# A nanobody interface on ribose-phosphate diphosphokinase

A histidine sits on a strand in this site on an ecdysozoan ribose-phosphate diphosphokinase, between a hydrophobic patch and a run of charged residues. The binder was a 122-residue nanobody, numbered sequentially along its chain rather than by an antibody scheme. All structures and binding effects described here were computed, not measured.

Target sequence: GFFDIPVDNLYAEPAVLKWIKENIPEWRNSIIVSPDAGGAKRVTSIADRLNVEFALIHKERKKANEVSSMVLVGDVKDRVAILVDDMADTCGTICHAAEKLMDAGATKVYAILTHGIFSGPAISRINNACFEAVVVTNTIPQDGHMRDCPKIQINMEHFLSIG

Starting nanobody: QVQLQESGGGLVQAGGSLRLSCAAAGRTSGIIIVGWFRQAPGKEREFVGTMLWRTGSAYYADSVKGRFIISRDNAKNTVYLQMNSLKPEDTAVYYCAALSYDGDSDEEYEYWGQGTQVTVSS

Structure prediction before any mutation:
Amino acid sequence: GFFDIPVDNLYAEPAVLKWIKENIPEWRNSIIVSPDAGGAKRVTSIADRLNVEFALIHKERKKANEVSSMVLVGDVKDRVAILVDDMADTCGTICHAAEKLMDAGATKVYAILTHGIFSGPAISRINNACFEAVVVTNTIPQDGHMRDCPKIQINMEHFLSIG
Amino acid sequence: QVQLQESGGGLVQAGGSLRLSCAAAGRTSGIIIVGWFRQAPGKEREFVGTMLWRTGSAYYADSVKGRFIISRDNAKNTVYLQMNSLKPEDTAVYYCAALSYDGDSDEEYEYWGQGTQVTVSS
């Protein structure tokens, strides 16, 4: 199935690029952000194709037995921050990431996700978070989510139509 | 397949400065971040700071912010830790570490140097 495809799926990237260029007028003043180190390859590829910078939100422990905290590496001040990830379920991480980006001076925050599972507290978290929009593909039905959260939008582009 | 080697450690008086080097070899094109860590005798290893390999943007632990500077020499694949206004509590073995695309990149730093000793006398 589709969920067996690696996170660096080439087909998803063209749809993300097209949506950004068509729907974010100030995209040339954007910075592409990975909410963790695992997504850095995807984020740098997107940033390169848009000719913009990238930033990384990285979990760091001050000492080996301490709880991790999120650190932002990269300068987002006065830029539109665009979080890109393959999926979100309960959305704790992406909502914390949005808060970090706004605190660091981003002007707007978008999230672009391939799969919006949005279980449990996800909708409440998104409604209370600083997102301009949370964009997902139509791989999982979104009608109920969109009814309860106006920030959620569907990326209407098909993966293969770009190739 | 990244190999890291620290150098530049030594003995320095409190208030002094020292610059550590971290030379990277192997598949350096895949490096995402380079971090600096330190471990004092009998204590756990602690985070000092990190830098995005590609851009040079850095983040520092509160204990060293304003005193330490991480930088990179693109031509030499070398990351530096400039340590200013050194204090006796900065005494430790200092390690550089890298996280790279080759492997599980959402995990902890995968590649580590051997360490270099820094001793700050009072």

Each mutant was made from the running best and compared with it. Residues belong to the nanobody unless marked as the target's.

## The helical face and the strand edge

Y101L changed a CDR3 tyrosine that lay against the target's helical A40 and K41. It was predicted to be very harmful. No reliable binding pose emerged, perhaps because a shorter, branched side chain fitted the helix surface poorly.

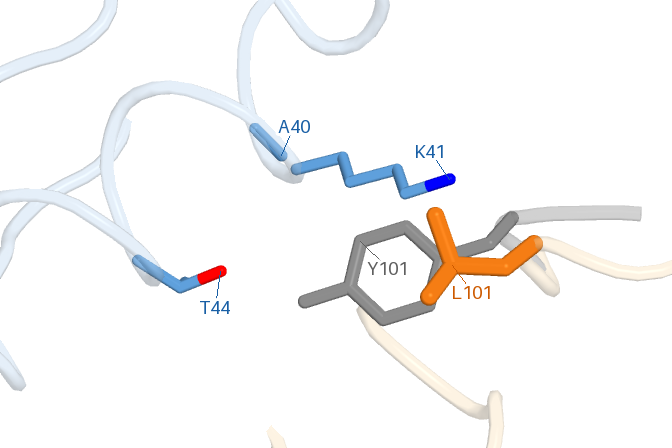
Y101L beside target A40, K41 and T44, with the old side chain gray, the new one orange and target residues blue. Throughout, dashed lines are the polar contacts of just the one model drawn; the text goes by what most predictions agree on, which may be fewer bonds.

A58Y replaced a CDR2 alanine that only grazed target V73. This was predicted to be strongly harmful. The nanobody could not be placed with confidence, suggesting too little room for an aromatic ring.

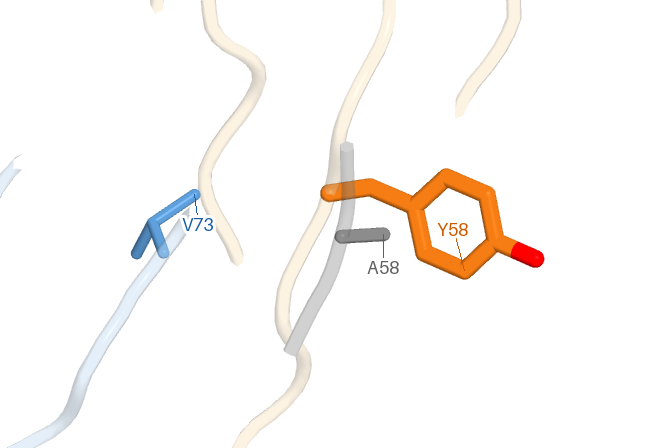
A58Y beside target V73.

## The CDR3 loop and the central histidine

S105H altered a CDR3 serine with no persistent target contact. The change was predicted to be helpful and entered the running best. The histidine made no steady contact either, and R54 lost its packing on target F54, so the contacts did not explain the gain.

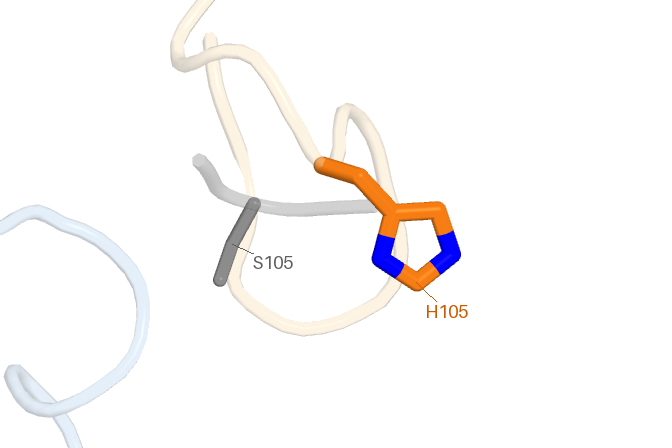
S105H, with no target residue close enough to be drawn.

E108R reversed the charge of a CDR3 glutamate that formed a salt bridge with target R61. The reversal was predicted to be harmful. Arginine found no stable partner, and although R54 and T55 gained contact with target F54, this apparently did not offset the lost charge pair.

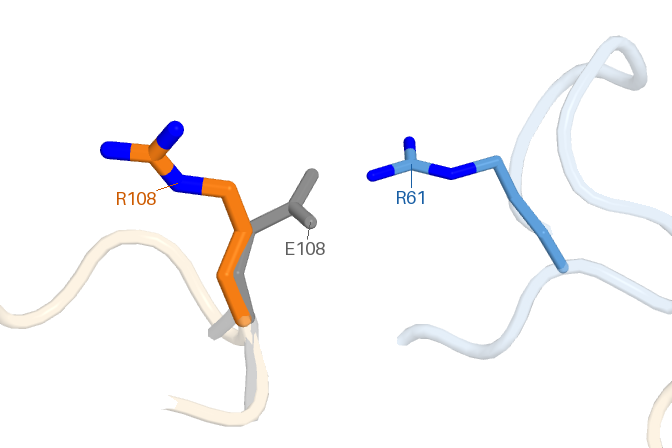
E108R beside target R61.

I33K and E108P came together, replacing a CDR1 isoleucine that rested on target H58 and the glutamate paired with target R61. The pair was predicted to be severely harmful, and no dependable pose was found. A charge at a packing position, the missing salt bridge or a proline-constrained loop could each have contributed.

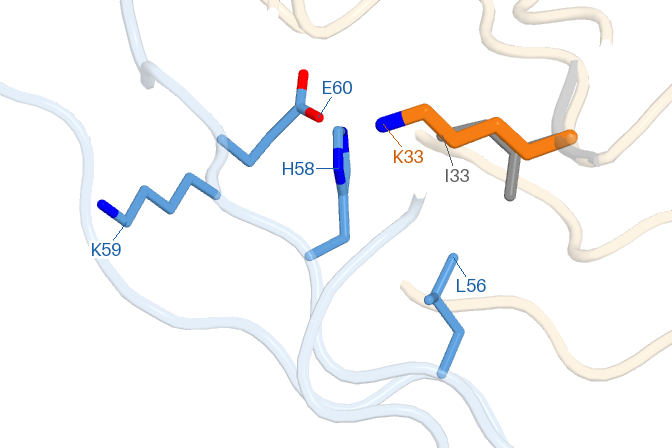
I33K beside target L56, H58, K59 and E60.

I33L exchanged that same isoleucine on target H58 for its isomer. This mutant was predicted to be helpful and became the running best. Leucine kept the histidine contact and also reached target L56, probably because branching farther from the backbone suited the strand's surface.

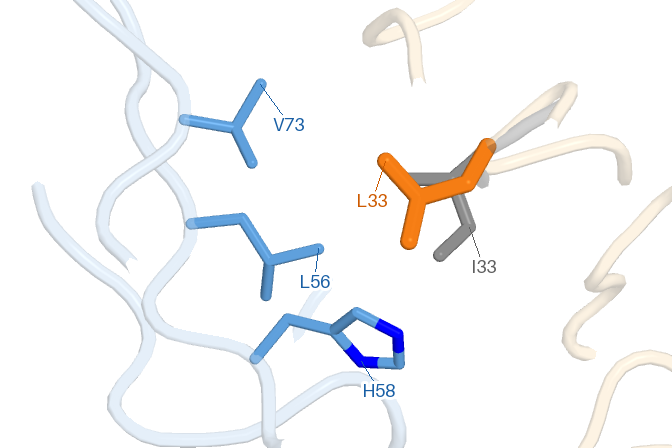
I33L beside target L56, H58 and V73.

## Between helix and strand

I32L and L99I were combined in one mutant. In CDR1, I32 had touched target A37 and A40, while L99 in CDR3 had touched target A37. Together they were predicted to be helpful, and both were carried forward. L32 kept both alanines and added target F54 and L56, whereas I99 merely brushed target H58. Y101 gained packing on target A40 and T44, D102 formed a salt bridge with target K41, and E107 lost packing on target D36 and A37. Fuller hydrophobic contact between helix and strand may have helped, but neither change was tested alone.

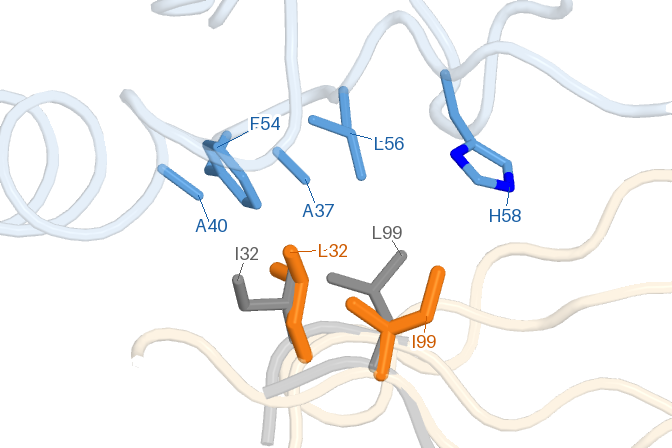
I32L and L99I among target A37, A40, F54, L56 and H58.

Y101M replaced the tyrosine that now spanned target A40, K41 and T44. It was predicted to be harmless, though no improvement, and tyrosine stayed. Methionine touched only target K41, and H105 lost a contact it had acquired with target G38. A ring therefore seemed dispensable here. A flexible chain may adapt where leucine could not, although leucine was tried in an earlier background.

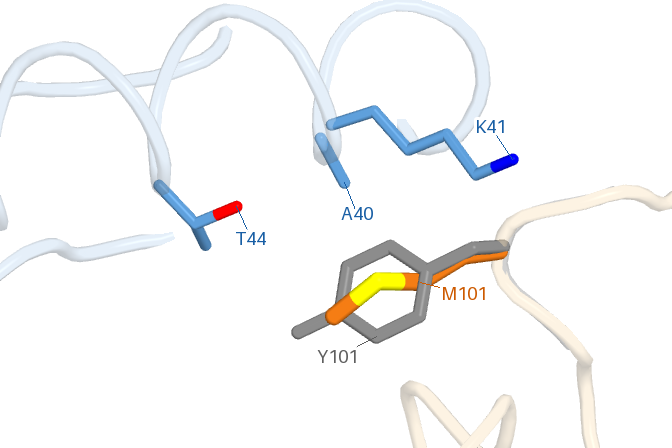
Y101M beside target A40, K41 and T44.

## The hydrophobic strand surface

L33G and Y59M jointly altered the leucine on target L56 and H58 and a CDR2 tyrosine on target V71. The combination was predicted to be very harmful. No credible pose remained. Stripping away the side chain at 33 was a plausible cause, but its effect could not be separated from that of Y59M.

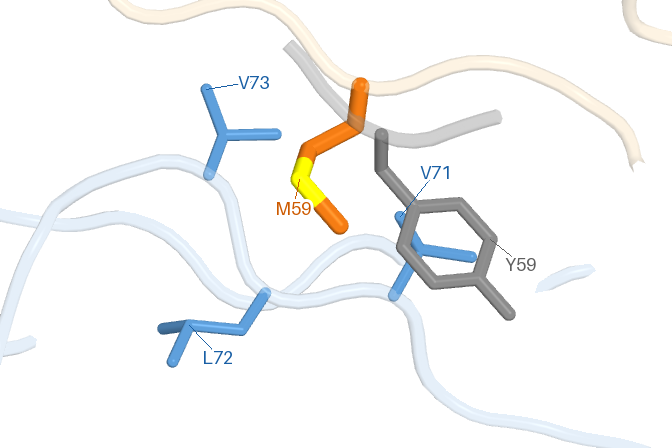
Y59M beside target V71, L72 and V73.

L52K changed a CDR2 leucine nestled against target F54, L56 and V73. The lysine was predicted to be harmful. It formed a salt bridge with target E53 and a hydrogen bond to the backbone of target F54, retaining only that residue as a packing partner. The pose shifted: L32 left target A37, F54 and L56 for K41 and T44, and F47 met target H58. The new polar bonds apparently could not replace the hydrophobic fit.

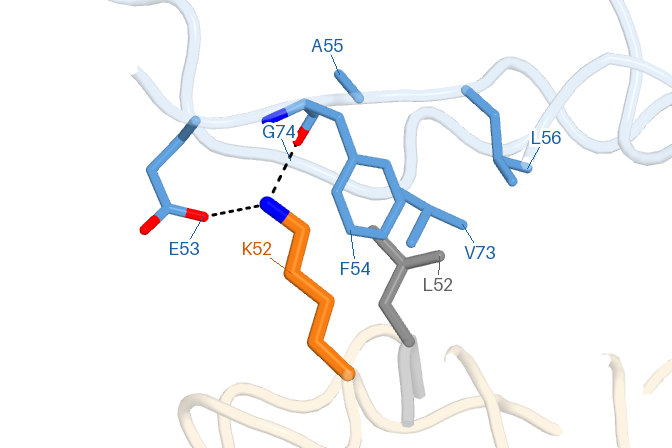
L52K beside target E53, F54, L56 and V73.

R54L removed a CDR2 arginine that lay on target T44 and formed a salt bridge with target D48. This change was predicted to be harmless but brought no gain, so it was not kept. L54 and T55 packed against target F54, while L32 lost contact with it. At this position, hydrophobic contact may have roughly compensated for the charge pair.

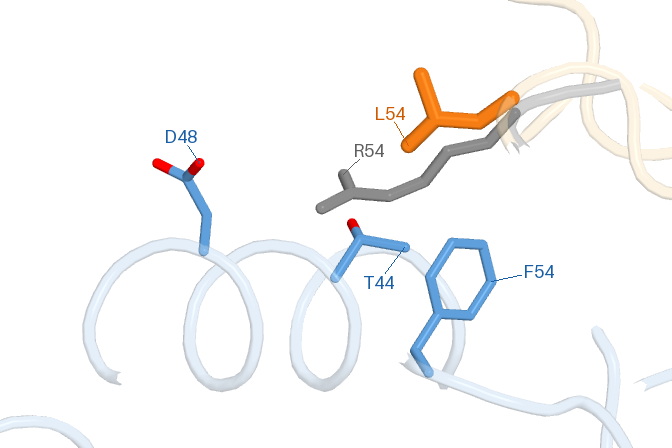
R54L beside target T44, D48 and F54.

S57Q and I99P altered two lightly engaged residues: the CDR2 serine skimmed target V73, G74 and D75, and the isoleucine skimmed target H58. The pair was predicted to be highly harmful. Modelling gave no trustworthy pose. The sparse original contacts did not explain this, though proline might have distorted CDR3 or glutamine crowded the interface.

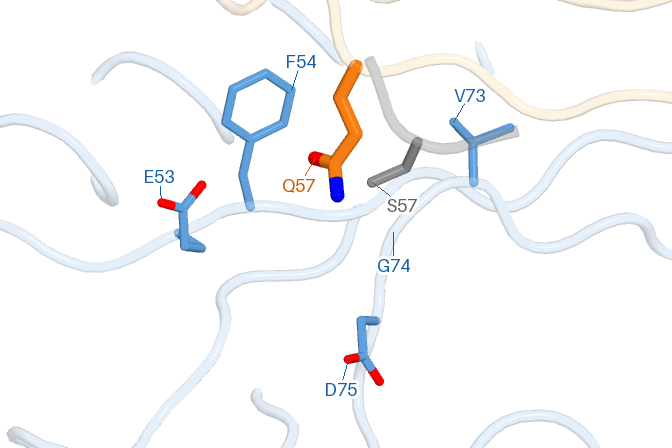
S57Q beside target F54, V73, G74 and D75.

S57G and Y59R changed that serine together with the tyrosine on target V71. This mutant was predicted to be harmful. Glycine grazed only target V73. Arginine kept the contact with target V71 and added packing and a salt bridge with target E60, but Y109 lost its hydrogen bond and packing there. Arginine may simply have displaced an existing partner, though glycine could also have loosened CDR2.

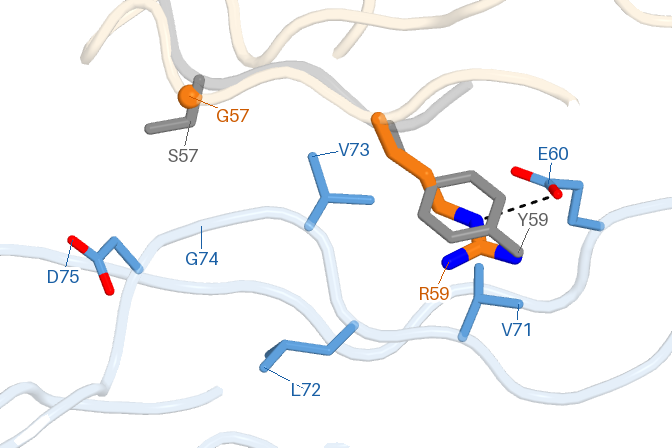
Y59R and S57G beside target E60, V71, V73 and D75.

Y59E, alone, replaced the tyrosine resting on target V71. It too was predicted to be harmful. Glutamate still touched the valine, and R54 and T55 gained target F54, but R54 left target T44. In the framework, E44 lost packing on target N65 and R45 lost its backbone hydrogen bond with target A64. A charged group probably suited the valine less well than a ring did.

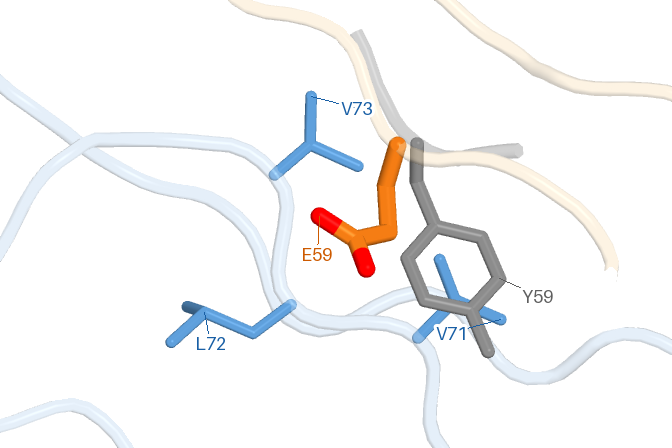
Y59E beside target V71, L72 and V73.

L52Y enlarged the leucine that contacted target F54, L56 and V73. The prediction was that this would be strongly harmful. No convincing pose was obtained. Taken with L52K, this suggested that the patch needed a nonpolar side chain of limited size.

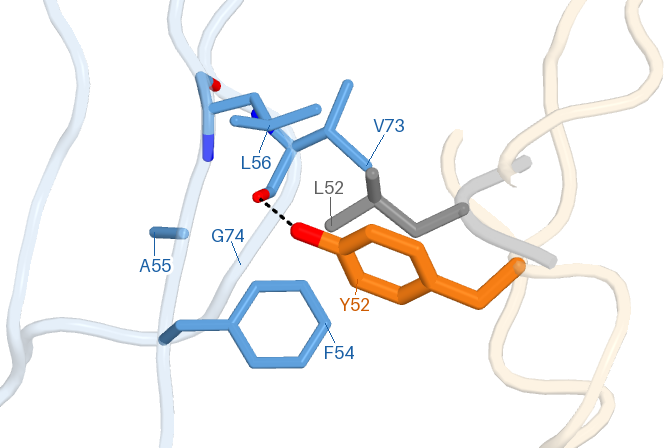
L52Y beside target F54, L56 and V73.

T55S removed a methyl group from a CDR2 threonine that barely reached target F54. The change was predicted to be harmless, with no advantage, and was not retained. Serine brushed target E53, and L33 gained contact with target V73. The methyl group apparently contributed little.

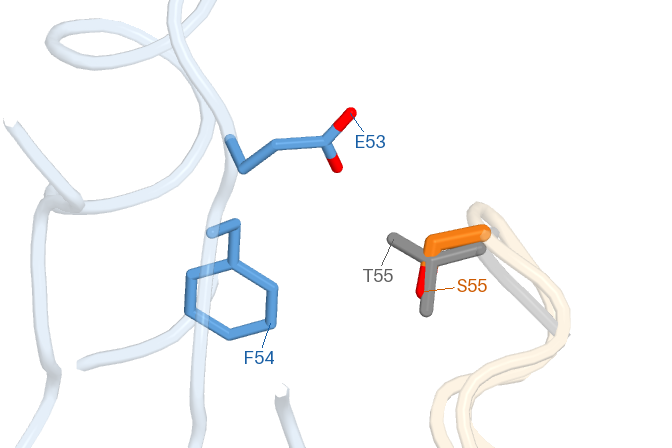
T55S beside target E53 and F54.

## What the predictions favor at this site

The overall best design carried I32L, I33L, L99I and S105H. It was predicted to bind far better than the starting nanobody, with a confidently modelled interface.

Final nanobody: QVQLQESGGGLVQAGGSLRLSCAAAGRTSGILLVGWFRQAPGKEREFVGTMLWRTGSAYYADSVKGRFIISRDNAKNTVYLQMNSLKPEDTAVYYCAAISYDGDHDEEYEYWGQGTQVTVSS

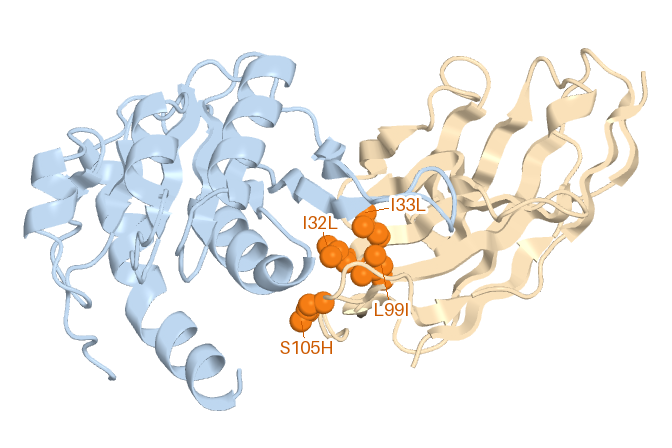
The final complex, with the target pale blue, the nanobody pale orange and side chains that differ from the start as orange spheres.

The predictions favor a core of leucines at 32, 33 and 52, covering target A37, A40, F54, L56, H58 and V73. The support for L32 is shared with its companion change, L99I. Around this core they favor tyrosine at 59 on target V71, glutamate at 108 opposite target R61, and histidine at 105, whose benefit remains unexplained. Position 101 accepts tyrosine or methionine against the helix, 54 accepts arginine or leucine, and 55 accepts threonine or serine.

The modelled interface also includes D102 paired with target K41, Y109 on target E60, and hydrogen bonds from E107 to target A37, H58 and K59. Framework residues 44 to 47 lie along the target's loop from K62 to N65. None of these nanobody positions was varied.

The predictions argue against lysine or tyrosine at 52, a bulky ring at 58, glutamate at 59, leucine at 101 and charge reversal at 108. Lysine or glycine at 33 and proline at 99 or 108 are also suspect, though each was tried only in a pair. New salt bridges brought no predicted net gain when they came at the cost of existing packing.